User: The target is a RusA family crossover junction endodeoxyribonuclease from Eubacteriales.

Target sequence: MTITFTVLGEPVGKARQRVTRFGTYTPQATVLYENLIKTEYRRQCHDHRFDDKQPLRMEVRAEYLIPASASKAKRAAMAKGEIRPMKKPDWDNVGKVVSDALNKLAYWDDTQIVDCTVQKFYSDRPRIIVKIGHAE

Starting minibinder sequence: DEDFFAEPIRNLAKQQGLTSKKQLKKIKKLLKEGRKIVKLASEDRVSEAFRALAKWLKKFKKFLRKNGVKNAKGVIPVISVLFSIAIAEAAR

Computed backbone of the complex, before any changes:
């Protein structure tokens, strides 16, 4: 069984927690984005939860907004996937924010994710597309 | 109904000391422009909404920098996510 959902907006990555003399905190953008991921998961996947003994595969396609400042030819190549984004957030931070947001929601423990792919593309419709299924 | 992104943006500006009459008038104008962006999403014009948002964010960042906000770069992702939430809600 494979579930798929989409989160609109420019991709956001997991940011490191900051330590101050008042304790630790997670940057607000990461917190808001994780909440958005949870909201869209519940809405689109109806709180489906994989079995706690099931090895899982996760696929994340991160689509970044094609910049208006690029030449017409460059924007066309970006739309075709011939030019790929080499900018923040990094692939690992995108994968981590999704994995963390769905922990205890889509699956019992994110250690169940034994396979993960993250791909970065340009689009005129920025979003992330997340697929989760059995690894086997 | 009031846009849920408006109050967080007003609060963020207040926290940055942007409280003069001129600054508040500019914020009001920017928020009005922001509502038009979200309206595009309600009309199923999502790609146009995100393109307009990219321009709006540059404008807002410039406003913050002109008014002495040193962490303007760090503020933009928060506002971007707030608008992404509003766009997603409107497109529903």
């Amino acid at each position: 069984m494979t579930i798929t959902f989409t989160v609109l907006g420019e991709p956001v990555g997991k940011a490191r927690q900051r330590v101050t003399r008042f304790g630790t905190y997670t940057p607000q953008a990461t917190v808001l984005y994780e909440n958005l991921i949870k909201t869209e998961y519940r809405r689109q996947c109806h709180d489906h939860r994989f079995d706690d003994k099931q090895p899982l595969r996760m696929e994340v396609r991160a689509e970044y907004l094609i910049p208006a400042s690029a030449s017409k030819a460059k924007r066309a190549a970006m739309a075709k996937g011939e030019i790929r984004p080499m900018k923040k957030p990094d692939w690992d931070n995108v994968g981590k924010v999704v994995s963390d947001a769905l922990n205890k929601l889509a699956y019992w423990d994110d250690t169940q994710i034994v396979d993960c792919t993250v791909q970065k593309f340009y689009s005129d419709r920025p979003r992330i597309i997340v697929k989760i299924g059995h690894a086997e | 109904d009031e846009d849920f992104f408006a109050e967080p943006i007003r609060n963020l500006a207040k926290q940055q000391g942007l409280t003069s009459k001129k600054q508040l008038k500019k914020i009001k104008k920017l928020l009005k422009e922001g509502r038009k962006i979200v309206k595009l999403a309600s009309e199923d014009r999502v790609s146009e909404a995100f393109r307009a948002l990219a321009k709006w964010l540059k404008k807002f960042k410039k406003f913050l920098r002109k008014n002495g906000v040193k962490n303007a770069k760090g503020v933009i992702p928060v506002i971007s996510v707030l608008f992404s939430i509003a766009i997603a809600e409107a497109a529903r």

Expert: Every structure and binding outcome here is predicted rather than measured.

User: Is binding preserved, improved, or reduced following V46D+S47N+F50V in the binder's third helix?

Expert: Greatly reduced, by prediction, so the starting sequence remains the working design. Binder Ser47 hydrogen-bonds to the backbone of target Asp124, whereas Asn47 loses that bond and rests against target Arg125. Binder Phe50 covers target Leu8, Gly9 and Pro126, but the smaller valine misses Gly9. Binder Asp46 puts a charge beside the hydrophobic target Leu8. Any of these could contribute.

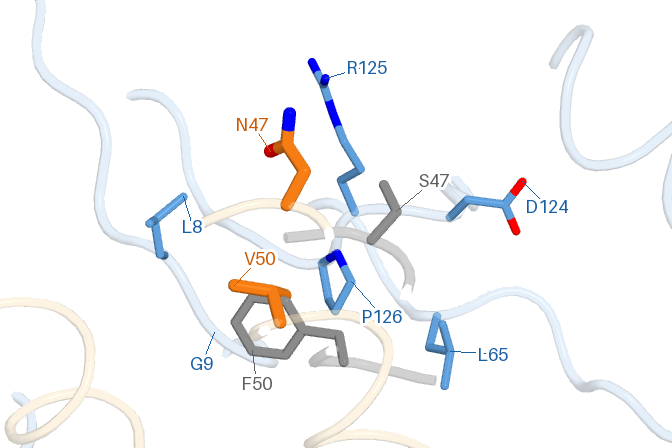
F50V and S47N near target Leu8, Gly9, Asp124, Arg125 and Pro126, with old side chains gray, new ones orange and target residues blue. Throughout, dashed lines are the polar contacts of just the one model drawn; a bond that most other predictions lack is treated as absent in the text.

User: Would the V46N+V78I+R92L variant bind less well than the working design?

Expert: Yes, it is predicted to bind far less well and is dropped. In the working design, Val46 skims target Leu8 and Arg125, Val78 in the fourth helix sits against target Gln28 and Ala29, and the terminal Arg92 lies along target Arg43. The variant cannot be placed reliably on the target, so its contacts offer no explanation.

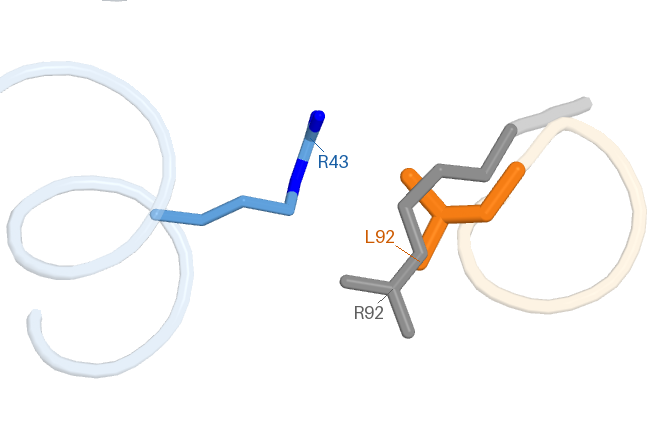
R92L beside target Arg43, with the variant overlaid on the earlier design's pose.

User: Would S47L likely compromise the binder's hold on the target?

Expert: Yes, the predicted hold weakens sharply, and serine stays. Binder Leu47 still touches target Asp124 but has no hydroxyl to bond with its backbone. Asparagine also lost that bond, which suggests that this target loop suits a small side chain with a precisely placed polar group.

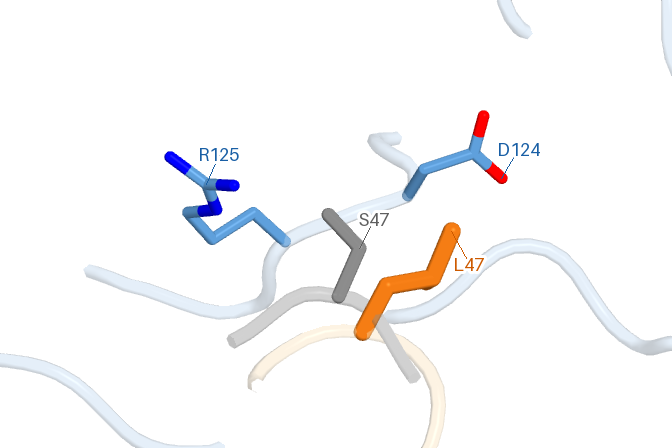
S47L beside target Asp124 and Arg125.

User: Does P77K preserve, improve, or reduce binding?

Expert: Predicted binding is preserved, and the mutation is not adopted. Proline and lysine at this fourth-helix position both just graze target Ala29. Binder Val81 gains contact with that same alanine, to no evident benefit.

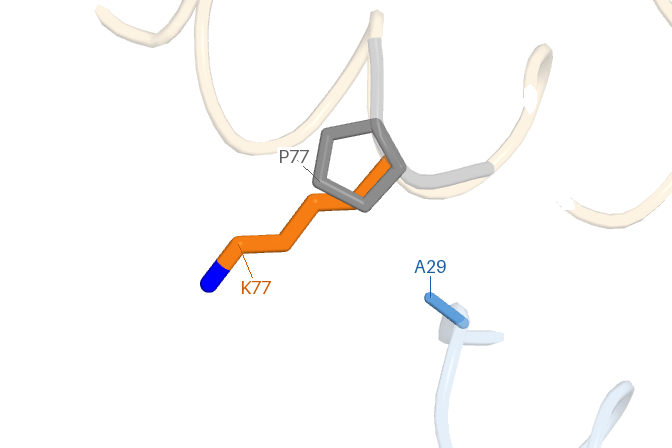
P77K beside target Ala29.

User: Would F50V alone bind less well than the working design?

Expert: Yes, far less well in the prediction, so phenylalanine stays. The binder adopts a different pose, with Val50 meeting target Ala29, Leu32 and Tyr33 instead of Leu8, Gly9 and Pro126. The broad aromatic ring probably anchors the third helix on its original patch in a way valine cannot.

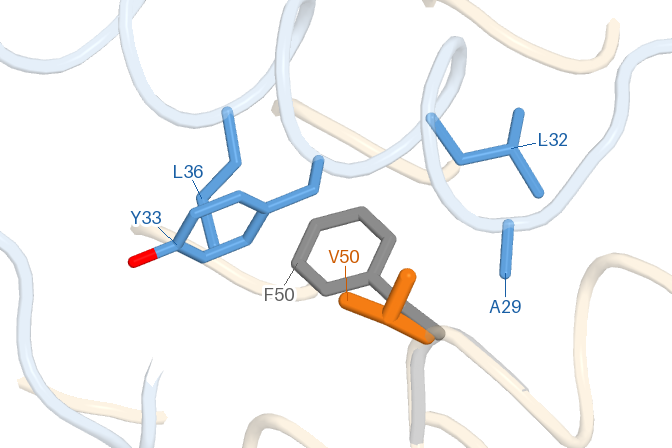
F50V near target Ala29, Leu32, Tyr33 and Leu36, with the old binder overlaid on the new pose.

User: Is R51Y likely to compromise the hold?

Expert: Yes, severely in the model, and it is discarded. Binder Arg51, in the third helix, only brushes target Asp124. Tyr51 finds no lasting partner, and the binder sits differently. Losing so light a contact does not readily explain so large a drop.

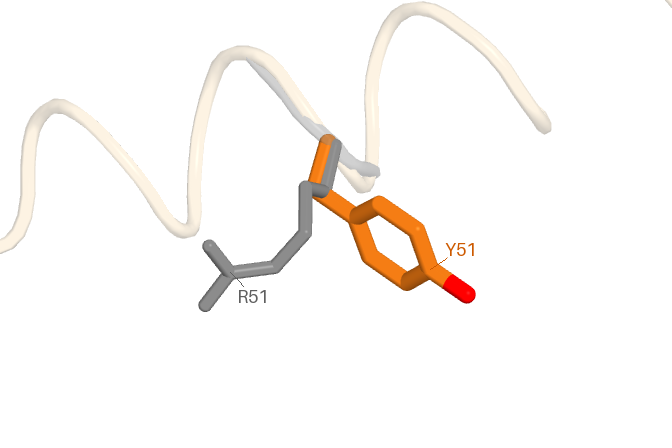
R51Y, with the old binder overlaid on the new pose and no target residue near enough to show.

User: Is binding preserved, improved, or reduced following A88T?

Expert: Improved, according to the prediction, and A88T joins the working design. Binder Ala88, in the fourth helix, lightly touches target Leu8 and Glu40, and threonine also just reaches Leu36. Its methyl and hydroxyl groups may suit this partly hydrophobic, partly polar spot, although the contacts change only subtly.

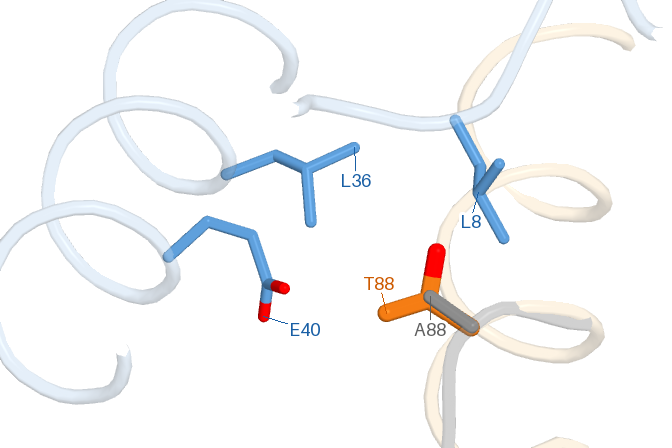
A88T among target Leu8, Leu36 and Glu40.

User: Would the R51Q variant bind less well than this new working design?

Expert: No, it is expected to bind about as well, and arginine stays. Binder Arg51 now skims target Leu65 and Asp124. Gln51 settles against target Leu65 and hydrogen-bonds to the backbone of Ile66. A new hydrogen bond need not bring a net gain, perhaps because its partners must give up bonds to water.

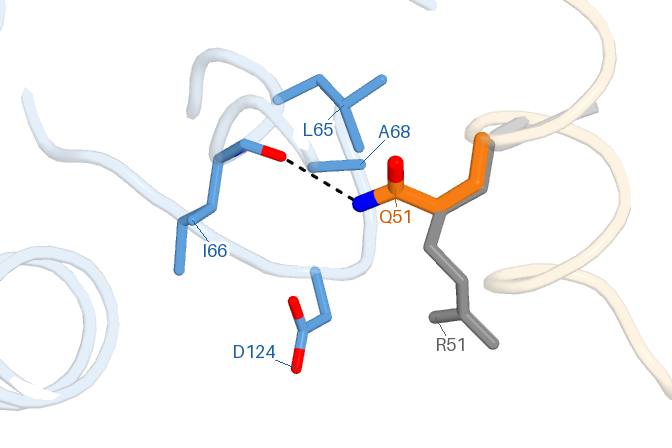
R51Q near target Leu65, Ile66, Ala68 and Asp124.

User: Would S47N+V81H+R92Y likely loosen the binder's grip?

Expert: Yes, the predicted loss is large, and none is kept. The mutations replace binder Ser47, which bonds to target Asp124; binder Val81, which nestles against target Leu32 and Tyr33; and binder Arg92, beside target Arg43. A bigger, more polar histidine may fit the valine's hydrophobic site poorly, but no dependable bound structure emerges to support that idea.

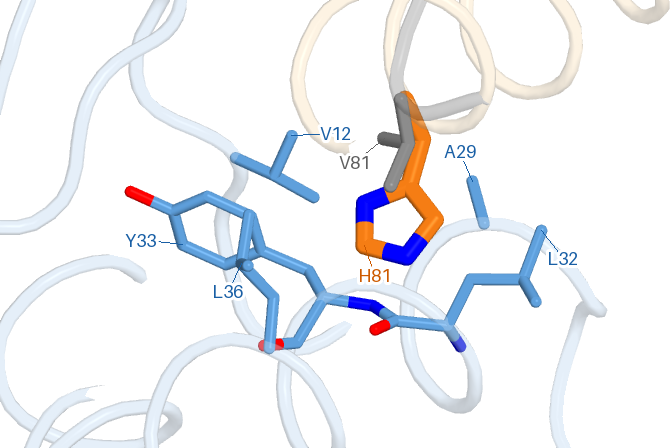
V81H near target Ala29, Leu32 and Tyr33, with the variant overlaid on the earlier design's pose.

User: Does V46Y+S84R+R92H preserve, improve, or reduce binding?

Expert: It greatly reduces predicted binding and is set aside. Binder position 46 trades target Arg125 for Leu8. Where binder Ser84 made only glancing contacts, Arg84 presses on target Gly9 and Glu10 and bonds to the latter's backbone. Binder His92 hydrogen-bonds to target Arg43, and binder Thr88 sits more firmly on target Leu36 and Glu40. These contacts look favorable and do not explain the loss.

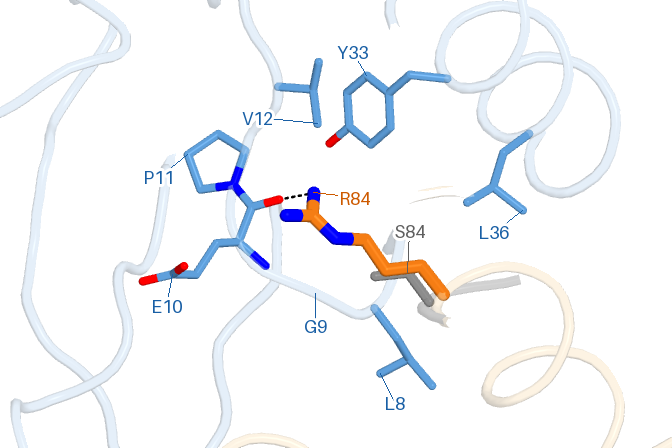
S84R near target Leu8, Gly9, Glu10 and Leu36.

User: Would P77V bind less well than the working design?

Expert: No, about as well by prediction, so proline remains. Binder Val77 makes fuller contact with target Ala29, while binder Ser47 loses its close fit against target Asp124. As with lysine, the change at position 77 makes little overall difference.

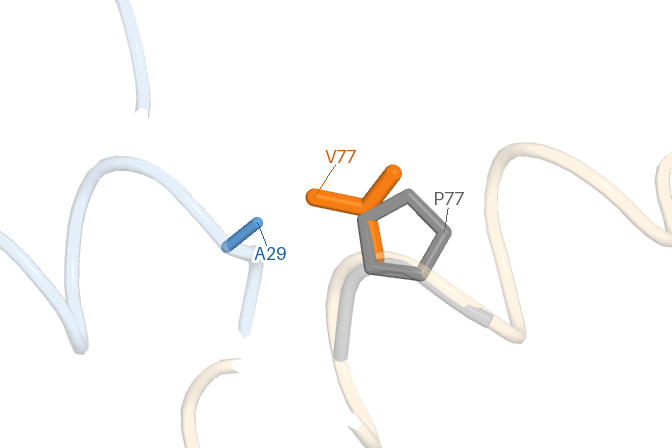
P77V beside target Ala29.

User: Would L53K+I85W+R92Q likely compromise the hold?

Expert: Unlikely; the hold is predicted to tighten, and all three enter the working design. Binder Leu53, in the third helix, had no stable target partner, whereas Lys53 forms a salt bridge with target Glu10. Binder Ile85 rested on target Leu36, and the larger Trp85 spreads along that target helix over Asn35, Leu36 and Thr39. Binder Gln92 still lies against target Arg43, without pairing two positive charges.

Elsewhere, binder Ser84 gains a hydrogen bond to target Glu10, and binder Thr88 settles onto target Glu40. Better charge matching and wider coverage both plausibly help, but no single mutation can take the credit.

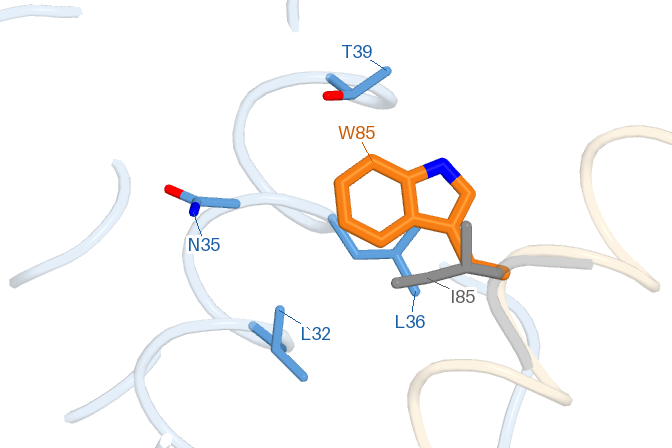
I85W beside target Leu32, Asn35, Leu36 and Thr39.

User: Is binding preserved, improved, or reduced following N71D?

Expert: Preserved in the model, and the working design is unchanged. Position 71 lies in a binder loop, where neither asparagine nor aspartate consistently reaches the target, so the added charge probably has little to act on.

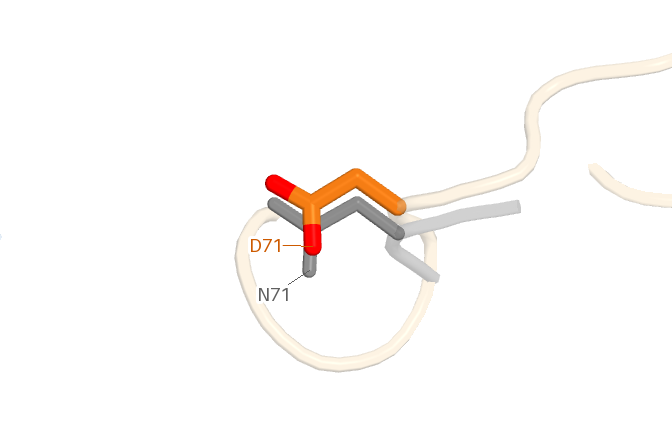
N71D, with no target residue near enough to show.

User: Would the V46I+R51Q+N71D variant bind less well?

Expert: No, its computed binding is similar, and it is not adopted. Binder Ile46 leans on target Arg125 as valine did, and binder Asp71 remains off the interface. Arg51 of the working design now forms a salt bridge with target Asp124. Glutamine exchanges that for contact with target Leu65 and a bond to the Ile66 backbone, apparently an even trade.

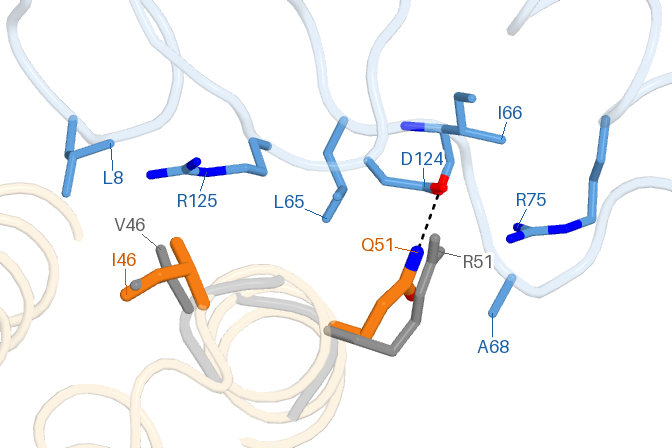
R51Q and V46I near target Leu65, Ile66, Asp124 and Arg125.

User: Is T88L+E89D+Q92K likely to weaken the hold?

Expert: Yes, a weaker hold is predicted, so it is rejected. Binder Leu88 keeps threonine's contact with target Glu40 and adds Leu8. Shortening binder Glu89 to aspartate withdraws a negative charge from target Glu40. Binder Lys92 forms a salt bridge with that glutamate but, unlike glutamine, puts positive charge beside target Arg43. Binder Val46 also gains contact with target Leu8, and binder Phe50 with target Glu10 and Leu65. Repulsion might outweigh these gains, but the cause is not isolated.

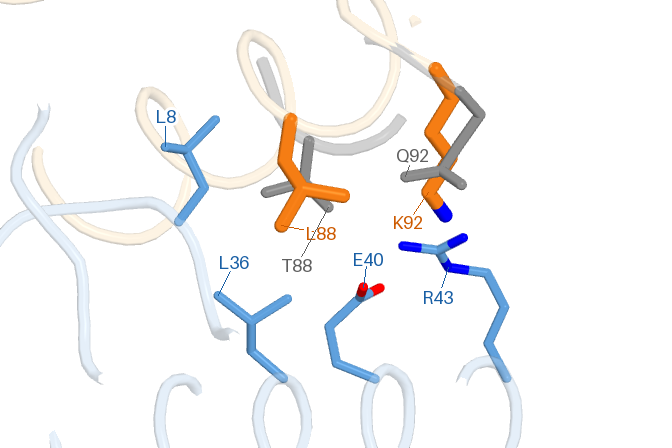
T88L and Q92K near target Leu8, Leu36, Glu40 and Arg43.

User: Does R51Q alone preserve, improve, or reduce binding in the current working design?

Expert: It preserves predicted binding, and Arg51 stays. The salt bridge to target Asp124 again gives way to contact with Leu65 and a backbone bond to Ile66. With no accompanying mutation, this is better evidence that the two arrangements are comparable.

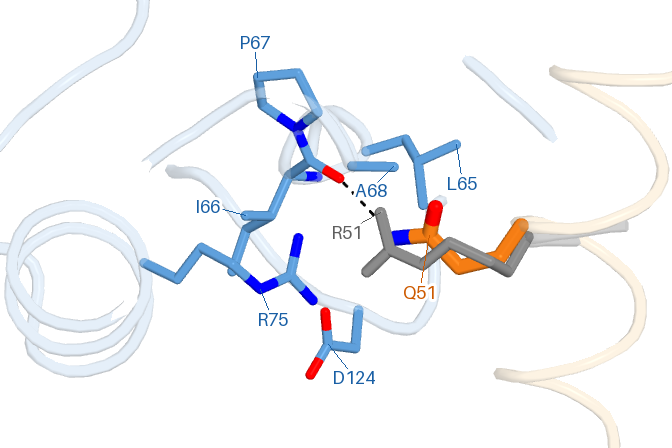
R51Q among target Leu65, Ile66, Pro67 and Asp124.

User: Would R51Q+P77K+S84T bind less well than the working design?

Expert: No, it is modelled as binding about equally and is not carried forward. Binder Gln51 makes the same exchange, and binder Lys77, like proline, only skims target Ala29. Binder Thr84 loses serine's hydrogen bond to target Glu10 and rests against Gly9, suggesting that this bond is replaceable.

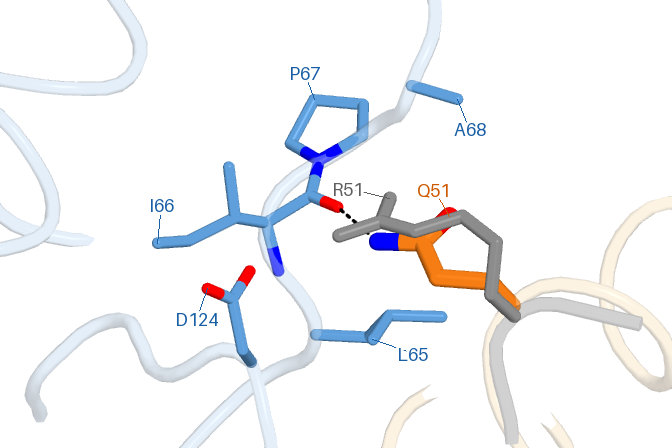
R51Q near target Leu65, Ile66, Ala68 and Asp124.

User: Would P77L+T88S+Q92L likely compromise the hold?

Expert: Unlikely; the predicted hold stays about the same, and the working design stands. Binder Leu77 fits more closely on target Ala29 than proline, binder Ser88 eases away from target Glu40, and binder Leu92 keeps glutamine's contact with target Arg43. Binder Ser80 gains a hydrogen bond to target Glu10, while binder Arg51 loses its salt bridge to target Asp124. The gains and losses may cancel.

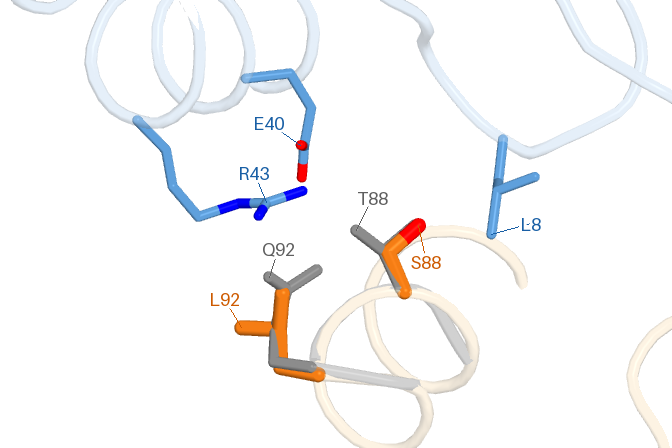
T88S and Q92L near target Leu8, Glu40 and Arg43.

User: Which design is best overall?

Expert: The one carrying L53K+I85W+A88T+R92Q, which has a confidently modelled interface and is predicted to bind far better than the start.

Final sequence: DEDFFAEPIRNLAKQQGLTSKKQLKKIKKLLKEGRKIVKLASEDRVSEAFRAKAKWLKKFKKFLRKNGVKNAKGVIPVISVLFSWAITEAAQ

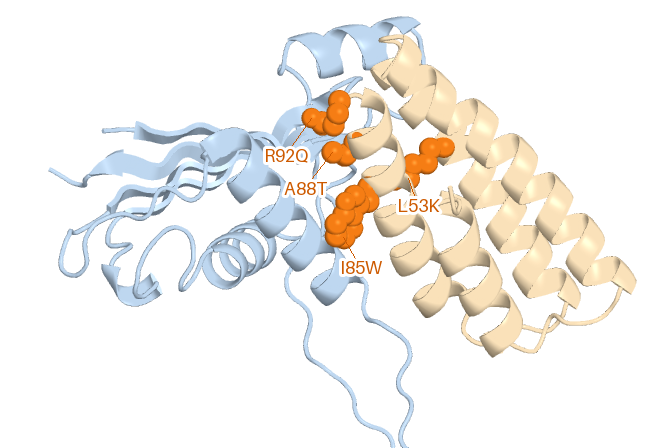
The whole final complex, with the target pale blue, the binder pale orange and side chains that differ from the start as orange spheres.

User: What does this target want from a binder?

Expert: On the binder's third helix, the predictions favor a small hydrogen-bond donor, Ser47, at the backbone of target Asp124, and an aromatic Phe50 over target Leu8, Gly9 and Pro126. On the fourth, they favor hydrophobic Val78, Val81 and Leu82 against the target surface around Ala29, Leu32 and Tyr33, though none is varied alone. Threonine is preferred to alanine at binder position 88.

As a group, the predictions also favor a positive Lys53 facing target Glu10, a broad Trp85 over target Leu36 and its neighbors, and a neutral Gln92 beside target Arg43. Binder positions 71 and 77 tolerate the replacements tried, and 51 accepts arginine or glutamine.

The clearest things to avoid in the binder are leucine at 47, valine at 50 and tyrosine at 51, each enough alone to cut predicted binding sharply. More tentatively, the predictions favor keeping positive charge away from target Arg43.